Researcher: The target is a DinB family protein from Peribacillus butanolivorans, with the sequence: MKEKQPETKEMNLTSLMKDYANYNLWANAQLIDWLKTNPSEIIEQKIPSSFPSIKWTLKHVSVGEKFWLEVLKQESTPDIGVFSDRSNKTVEEVFKMSVDNSKELALYVNSLPESSITKDCHVETPWLM

The starting minibinder is: SRAKKVSNAIDAFEKEFKKEEQAPDGDKAQKKVRKAVRKTEKEFAKKRKPTPNIALILIFLLLSQLFEFLVIKRLLRDLQEEQS

Here is the predicted structure of the unmutated complex.
Amino acid sequence: MKEKQPETKEMNLTSLMKDYANYNLWANAQLIDWLKTNPSEIIEQKIPSSFPSIKWTLKHVSVGEKFWLEVLKQESTPDIGVFSDRSNKTVEEVFKMSVDNSKELALYVNSLPESSITKDCHVETPWLM
Amino acid sequence: SRAKKVSNAIDAFEKEFKKEEQAPDGDKAQKKVRKAVRKTEKEFAKKRKPTPNIALILIFLLLSQLFEFLVIKRLLRDLQEEQS
Repeated sequence: MKEKQPETKEMNLTSLMKDYANYNLWANAQLIDWLKTNPSEIIEQKIPSSFPSIKWTLKHVSVGEKFWLEVLKQESTPDIGVFSDRSNKTVEEVFKMSVDNSKELALYVNSLPESSITKDCHVETPWLM
Repeated sequence: SRAKKVSNAIDAFEKEFKKEEQAPDGDKAQKKVRKAVRKTEKEFAKKRKPTPNIALILIFLLLSQLFEFLVIKRLLRDLQEEQS
């Protein structure tokens, strides 16, 4: 087994993941603040993309974030049907959900002990396999 | 070490993300980010035969999130140009 000489500073994987989760929350909050400066009509406007509008694209991103957070927290597979939910939320509801989900992810990652972040995550996720 | 590889990948991604924010035309930078996300997803899928660890899932999730933020920013910019 060959190793590079380790660096002596406290940079490690857990600290890195905490920094990145906090950056993700910051970036998402900045995006939401920017979206809020636009009329709701633009956020709702139909577009030729994978999802019908910015609102629906953002909802999908937020639902995916929550799904994977639940996988991490429970070491089990949450209901994959959340990706098929087509219920129509308001723009305000989607903005709140987006920020709230990123806050929850950051809280979870900041709570992780150093020894846990390299542990195997034993979940059955058929579409991830 | 795995920690250094992860740190380097995140640093590289953040540099490309900041270039995308400042580019007058974001199509090329967006394609580079999409390619990096796709590459990360492929590496994650190859390692799915062994059980993934928490860090690998977090890396995949966070890179995918940043890619989608760039997509949304591009969509908004295009719509704003149509409204002016």

Modeller: Every structure and effect discussed here is a computed prediction, with no binding measurements behind it.

Researcher: Assume D27E and L66K are introduced into the binder. D27 has no lasting contact, while L66, in helix 3, rests against target Y20 and Y23. Is binding predicted to drop?

Modeller: No, it's predicted to rise, so this candidate becomes the parent for further substitutions. Neither new residue holds a contact, but binder F13 and F17 now reach those tyrosines. Removing the leucine may let helix 1 settle closer.

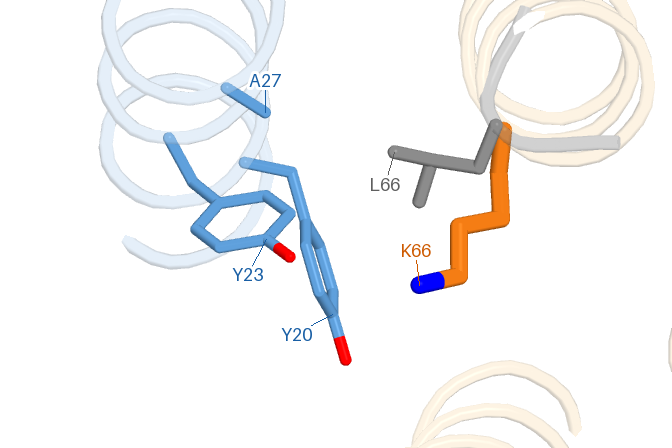
L66K near target Y20, Y23 and A27, with the old side chain gray, the new one orange and target residues blue. These views use one predicted model apiece and draw its polar contacts as dashes; the text goes by what most predictions agree on, which may be fewer bonds.

Researcher: Binder L79 lies against target I42, Q45, I47 and I54. Verdict on L79K?

Modeller: Severely detrimental, by prediction. The binder can no longer be placed with confidence, probably because a charged lysine suits this cluster of isoleucines poorly.

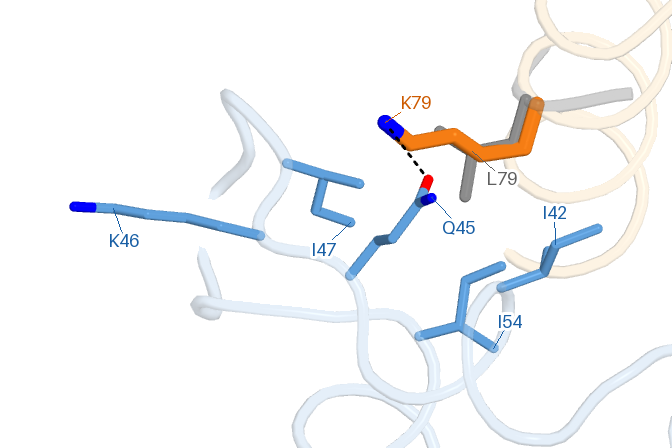
L79K among target I42, Q45, I47 and I54.

Researcher: Binder R2 has no regular partner on the target. Would R2T bind any differently from the parent?

Modeller: Yes, more strongly in the prediction, and it is kept. Threonine meets target L13 and T118, suggesting that a short side chain nestles where the long, charged one does not.

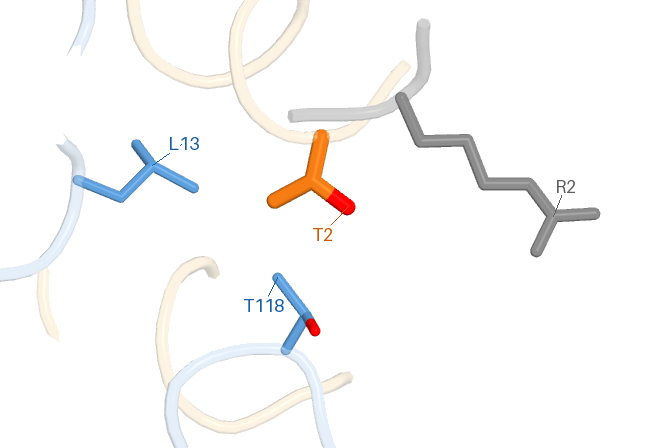
R2T beside target L13 and T118.

Researcher: Binder A45, in helix 2, makes no persistent contact. After A45V, does binding go down?

Modeller: No, it's predicted to stay level, so the parent stands. Valine reaches target W68, but that extra hydrophobic contact apparently adds little.

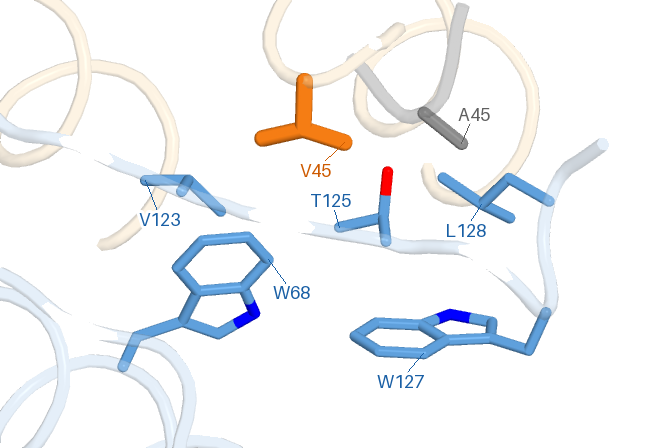
A45V near target W68, V123 and W127.

Researcher: Binder R38 holds no contact, and Q80 hydrogen-bonds to target N38. Rate R38A with Q80K as positive, negative or null for predicted affinity.

Modeller: Positive, most likely, and both carry forward. The lysine keeps the bond to target N38 and the alanine finds no partner, so the contacts don't explain the gain.

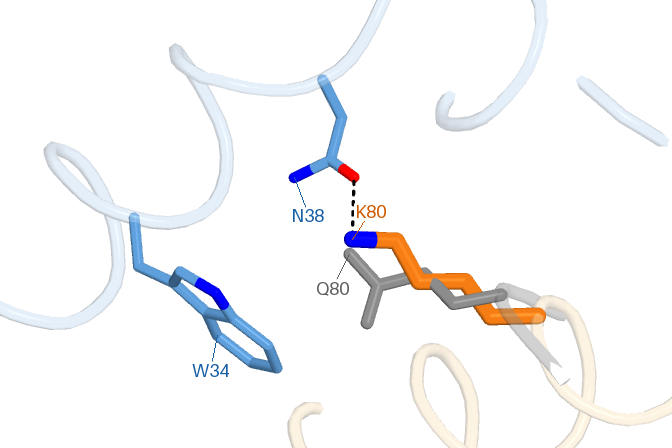
Q80K beside target W34 and N38.

Researcher: I only have budget for candidates that improve binding. Binder L75 touches target I47, and K80 bonds to target N38. Does L75N with K80Q qualify?

Modeller: It doesn't; predicted binding is flat. Asparagine lies against target I47 and I54, and glutamine retains the hydrogen bond. Both positions seem to have some latitude, though opposing effects could cancel.

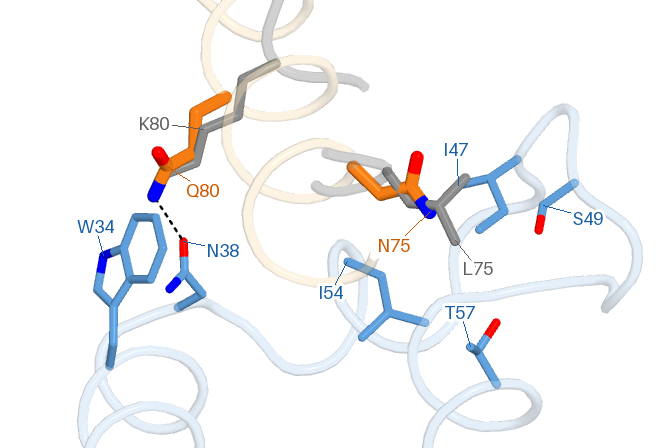
L75N and K80Q with target N38, I47 and I54.

Researcher: Assume A3L and A55N are introduced. Binder A3 grazes target M11 and L13, while A55 sits against target I117, their backbones hydrogen-bonded. Is binding predicted to drop?

Modeller: Yes, it's predicted to drop steeply, with no reliable bound arrangement. The close backbone pairing may leave no room for asparagine, although this candidate doesn't separate the substitutions.

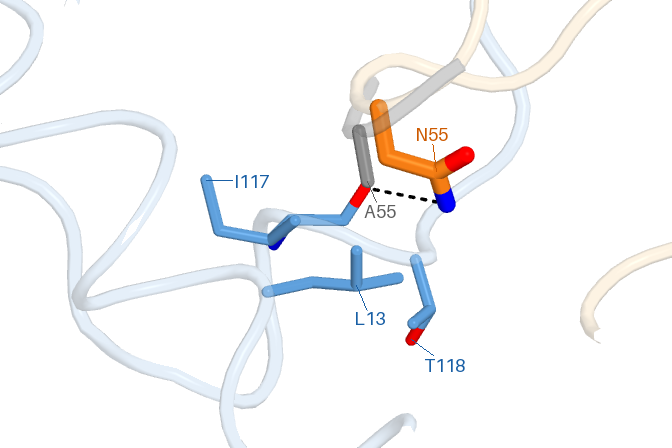
A55N near target L13, I117 and T118.

Researcher: Binder F44 touches target W68, I54 touches target I117 and pairs backbones with K119, and binder F69 covers target N24, A27, N28 and L31. Verdict on F44Y, I54A and F69M together?

Modeller: Strongly detrimental in the prediction. Tyrosine and methionine preserve most of the old contacts, but alanine only brushes target L72 and S116, and the backbone bond is gone. Losing that anchor is a plausible cause, though it isn't isolated.

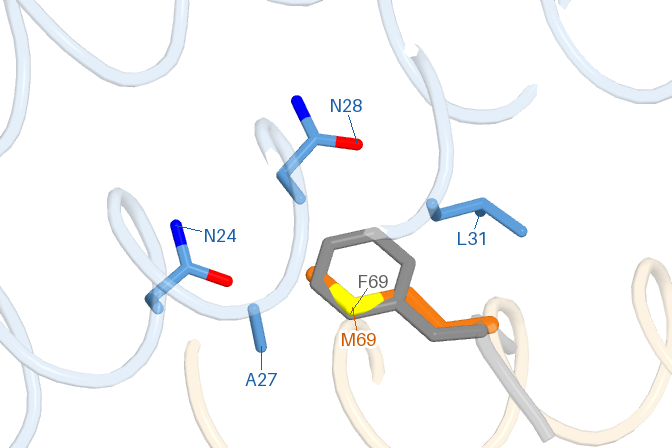
F69M against target N24, A27, N28 and L31.

Researcher: Binder R34 touches target F51 and hydrogen-bonds to H60; binder I57 fits against target W68, L72 and C121. Would R34I with I57K bind any differently from the parent?

Modeller: Yes, far more weakly, as modelled. Position 34 loses its contacts, and the lysine loses target W68. Removing a polar bond and putting charge into a hydrophobic patch could both contribute.

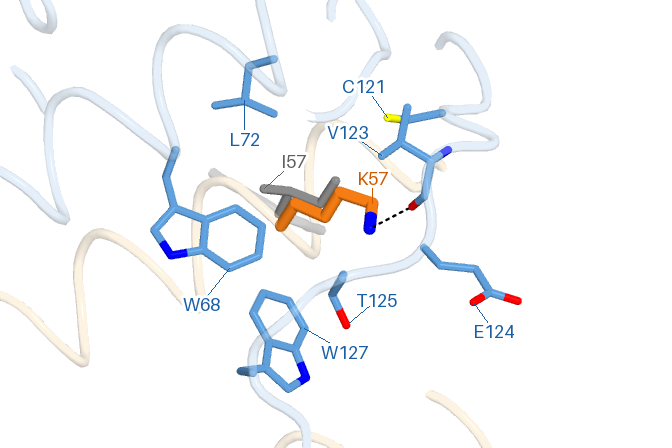
I57K among target W68, L72 and C121.

Researcher: Back to binder F69, over target N24, A27, N28 and L31. After F69H alone, does binding go down?

Modeller: No, it's expected to stay level, and the parent is unchanged. Histidine keeps most of the packing and hydrogen-bonds to target N28, while binder Q65 loses its bond to target E65. This partly polar site seems not to require phenylalanine.

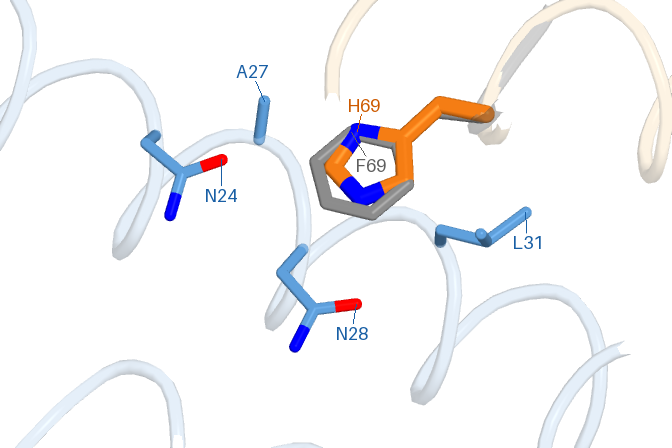
F69H against target N24, A27, N28 and L31.

Researcher: Binder Q65 touches target N24 and hydrogen-bonds to E65; binder L79 meets target I42, Q45 and I47. How do you rate Q65Y with L79F for affinity?

Modeller: Most likely negative, and by a wide predicted margin. No dependable placement of the binder emerges. Either aromatic ring may be too bulky for its site.

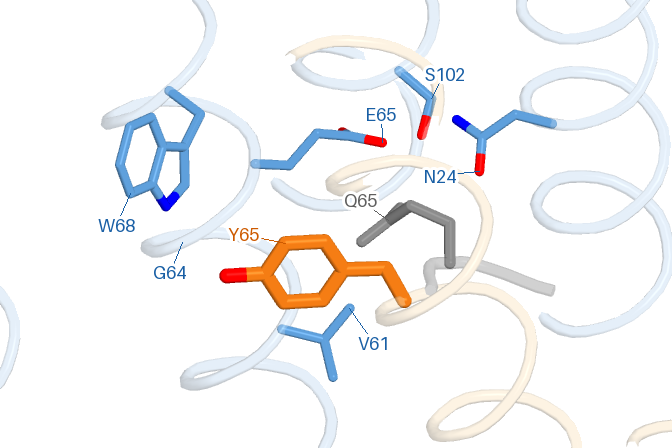
Q65Y near target N24, V61, E65 and W68.

Researcher: Binder K80 hydrogen-bonds to target N38. Does K80H qualify for my budget?

Modeller: It doesn't; computed binding is flat. Histidine makes the same bond, as glutamine does, so several polar side chains appear to serve here.

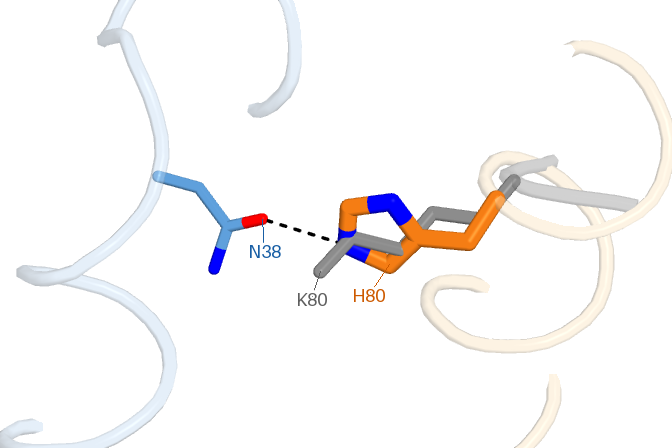
K80H beside target N38.

Researcher: Assume A3L comes with F44I. Binder A3 skims target M11 and L13, and F44 leans on target W68. Is binding predicted to drop?

Modeller: Yes, it's predicted to drop. Leucine settles on target L13 and isoleucine still reaches W68, while binder V6 loses target M17. An aromatic ring may suit the tryptophan better, but the contacts leave the cause open.

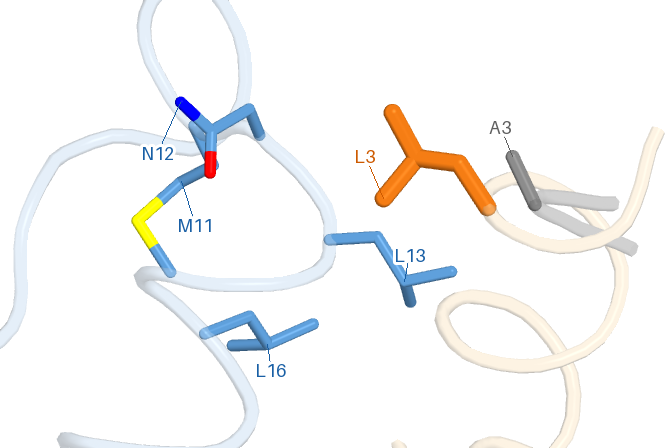
A3L near target M11, L13 and L16.

Researcher: Now A3L, beside that same target M11 and L13, joins I10R and T51K. Binder I10 touches target Y20, and the binder's loop residue T51 touches target D120 and H122. Verdict?

Modeller: Predicted to be beneficial, and all three enter the parent. Leucine engages target M11 and L13, arginine only grazes Y20, and lysine lies against D120. Fuller hydrophobic packing and attraction to the aspartate may both help, but no substitution earns the credit alone.

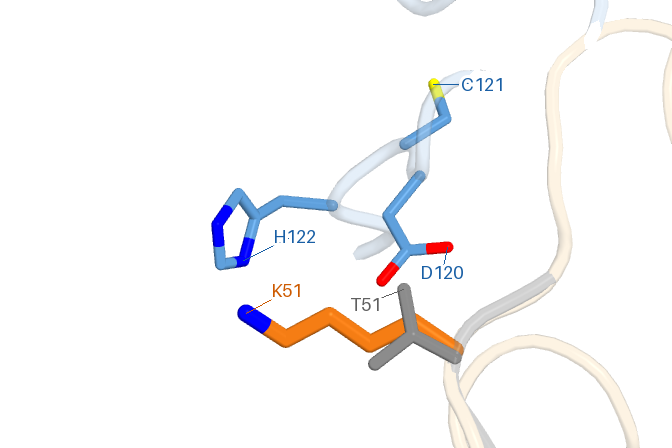
T51K beside target D120, C121 and H122.

Researcher: Binder K31 just brushes target S50. Would K31H change how the parent binds?

Modeller: Yes, it's expected to bind more weakly. Histidine holds no contact, and binder R34 loses a hydrogen bond to target S50, so the cost may be indirect.

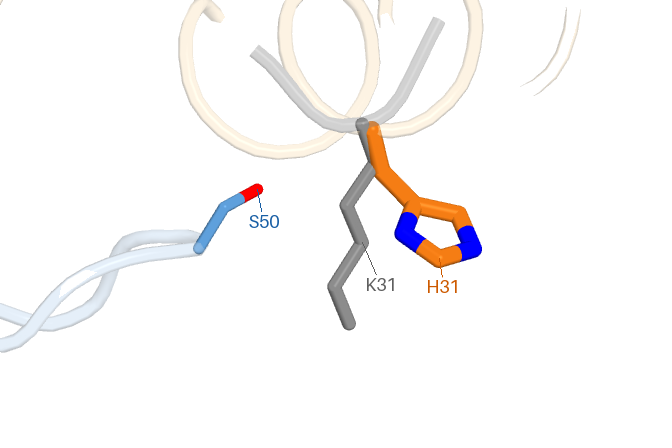
K31H near target S50.

Researcher: Binder E41 hydrogen-bonds to target W68 and touches L128; binder I72 sits among target L31, L35, T57 and L58. After E41D and I72L, does binding go down?

Modeller: Yes, predicted binding falls sharply. Aspartate loses those contacts and scarcely reaches target W127, while leucine loses target L35. Both changes are conservative, which suggests that reach or branching matters in at least one site.

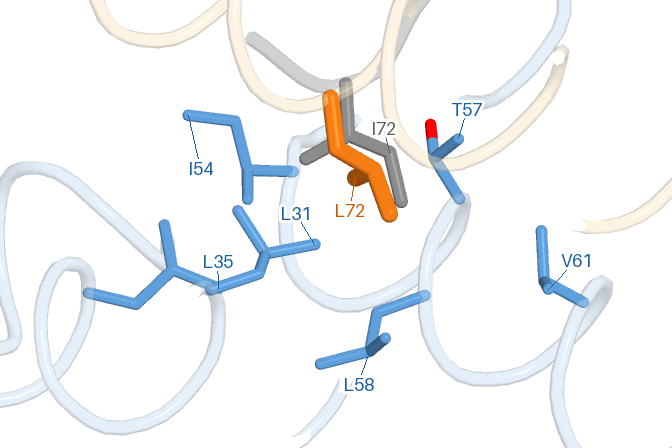
I72L among target L31, L35, T57 and L58.

Researcher: Binder N53 rests on target T118, and L63 lightly touches target Y20. Is N53D with L63Q positive, negative or null for affinity?

Modeller: Very negative, most likely, according to the prediction. Aspartate still meets target T118 and glutamine gains a hydrogen bond to Y20, so the local contacts don't explain it. Repulsion from nearby target D120 is possible, and the start of binder helix 1 also loses contacts.

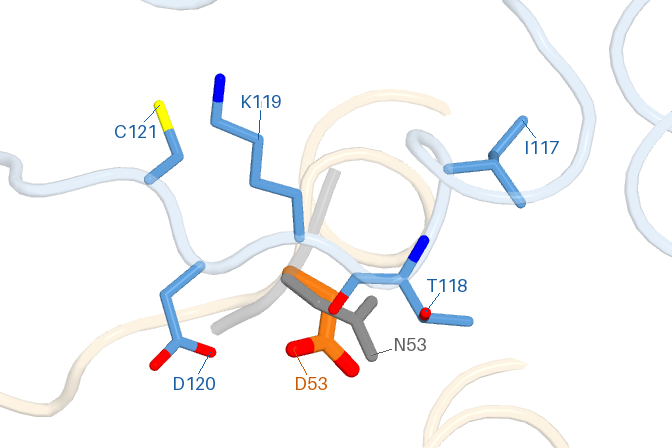
N53D beside target T118, K119 and D120.

Researcher: Binder I57 contacts target W68, L72 and C121, and binder L76 contacts target W34, N38 and I54. Does I57S with L76I earn a place in my budget?

Modeller: It doesn't; modelled binding goes down a long way. The new isoleucine stays against target W34 and I54, but serine retains only a faint touch on L72. As with I57K, lost hydrophobic packing is the likely reason, though both came with another substitution.

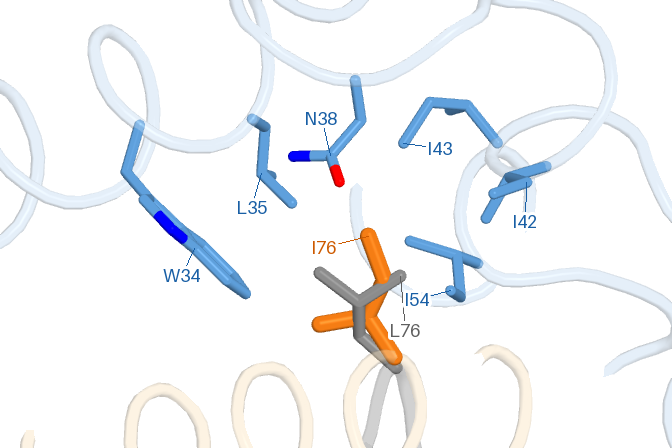
L76I among target W34, L35, N38 and I54.

Researcher: Assume F69R and K73E are introduced. Binder F69 lies over target A27, N28 and L31, and binder K73 also touches that leucine. Is binding predicted to drop?

Modeller: No, it's predicted to rise, and both are kept. Arginine preserves the packing and hydrogen-bonds to target N24, while glutamate rests on target W34. Arginine's long stem may stand in for the ring, and the opposite charges, a helical turn apart, may stabilize each other. The gain belongs to the pair.

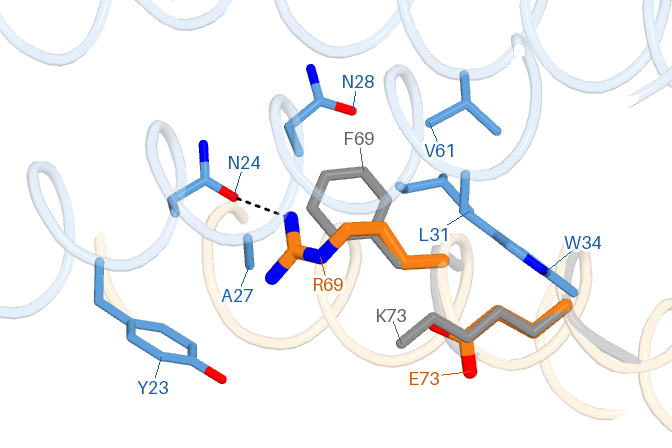
F69R and K73E with target N24, A27, N28, L31 and W34.

Researcher: Which design comes out best overall?

Modeller: That last candidate, predicted to bind far better than the start. It carries R2T, A3L, I10R, D27E, R38A, T51K, L66K, F69R, K73E and Q80K, giving: STLKKVSNARDAFEKEFKKEEQAPDGEKAQKKVRKAVAKTEKEFAKKRKPKPNIALILIFLLLSQKFERLVIERLLRDLKEEQS

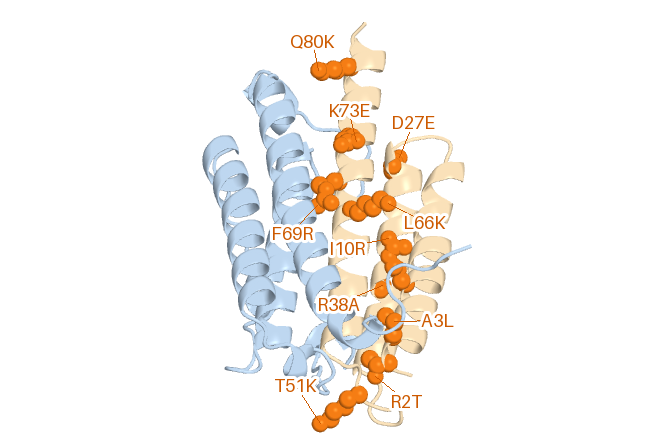
The final complex, with the target pale blue, the binder pale orange and side chains that differ from the start as orange spheres.

Researcher: So what does this target want from a binder?

Modeller: The predictions favor an aliphatic face along helix 3. Binder I54, I57, L58 and L61 cover the patch around target W68 and L72, while binder I72, L76 and L79 meet target L31, W34 and I47. At the helix's start, binder P52, I54 and a small A55 pair backbones with target C121, K119 and I117.

Around that core, they favor polar side chains with reach: binder E41 toward target W68 and W127, binder R34 near target S50, binder K51 beside target D120, and binder R69, accompanied by E73, toward target N24. Threonine suits binder position 2, and position 80 accepts several hydrogen-bonding residues.

The clearest thing to avoid is lysine at binder position 79. With less certainty, because the substitutions came in combinations, the predictions also disfavor shrinking 54 or 57, charging 57, enlarging 55 or 65, shortening 41, altering the branching at 72 and placing an acid at 53.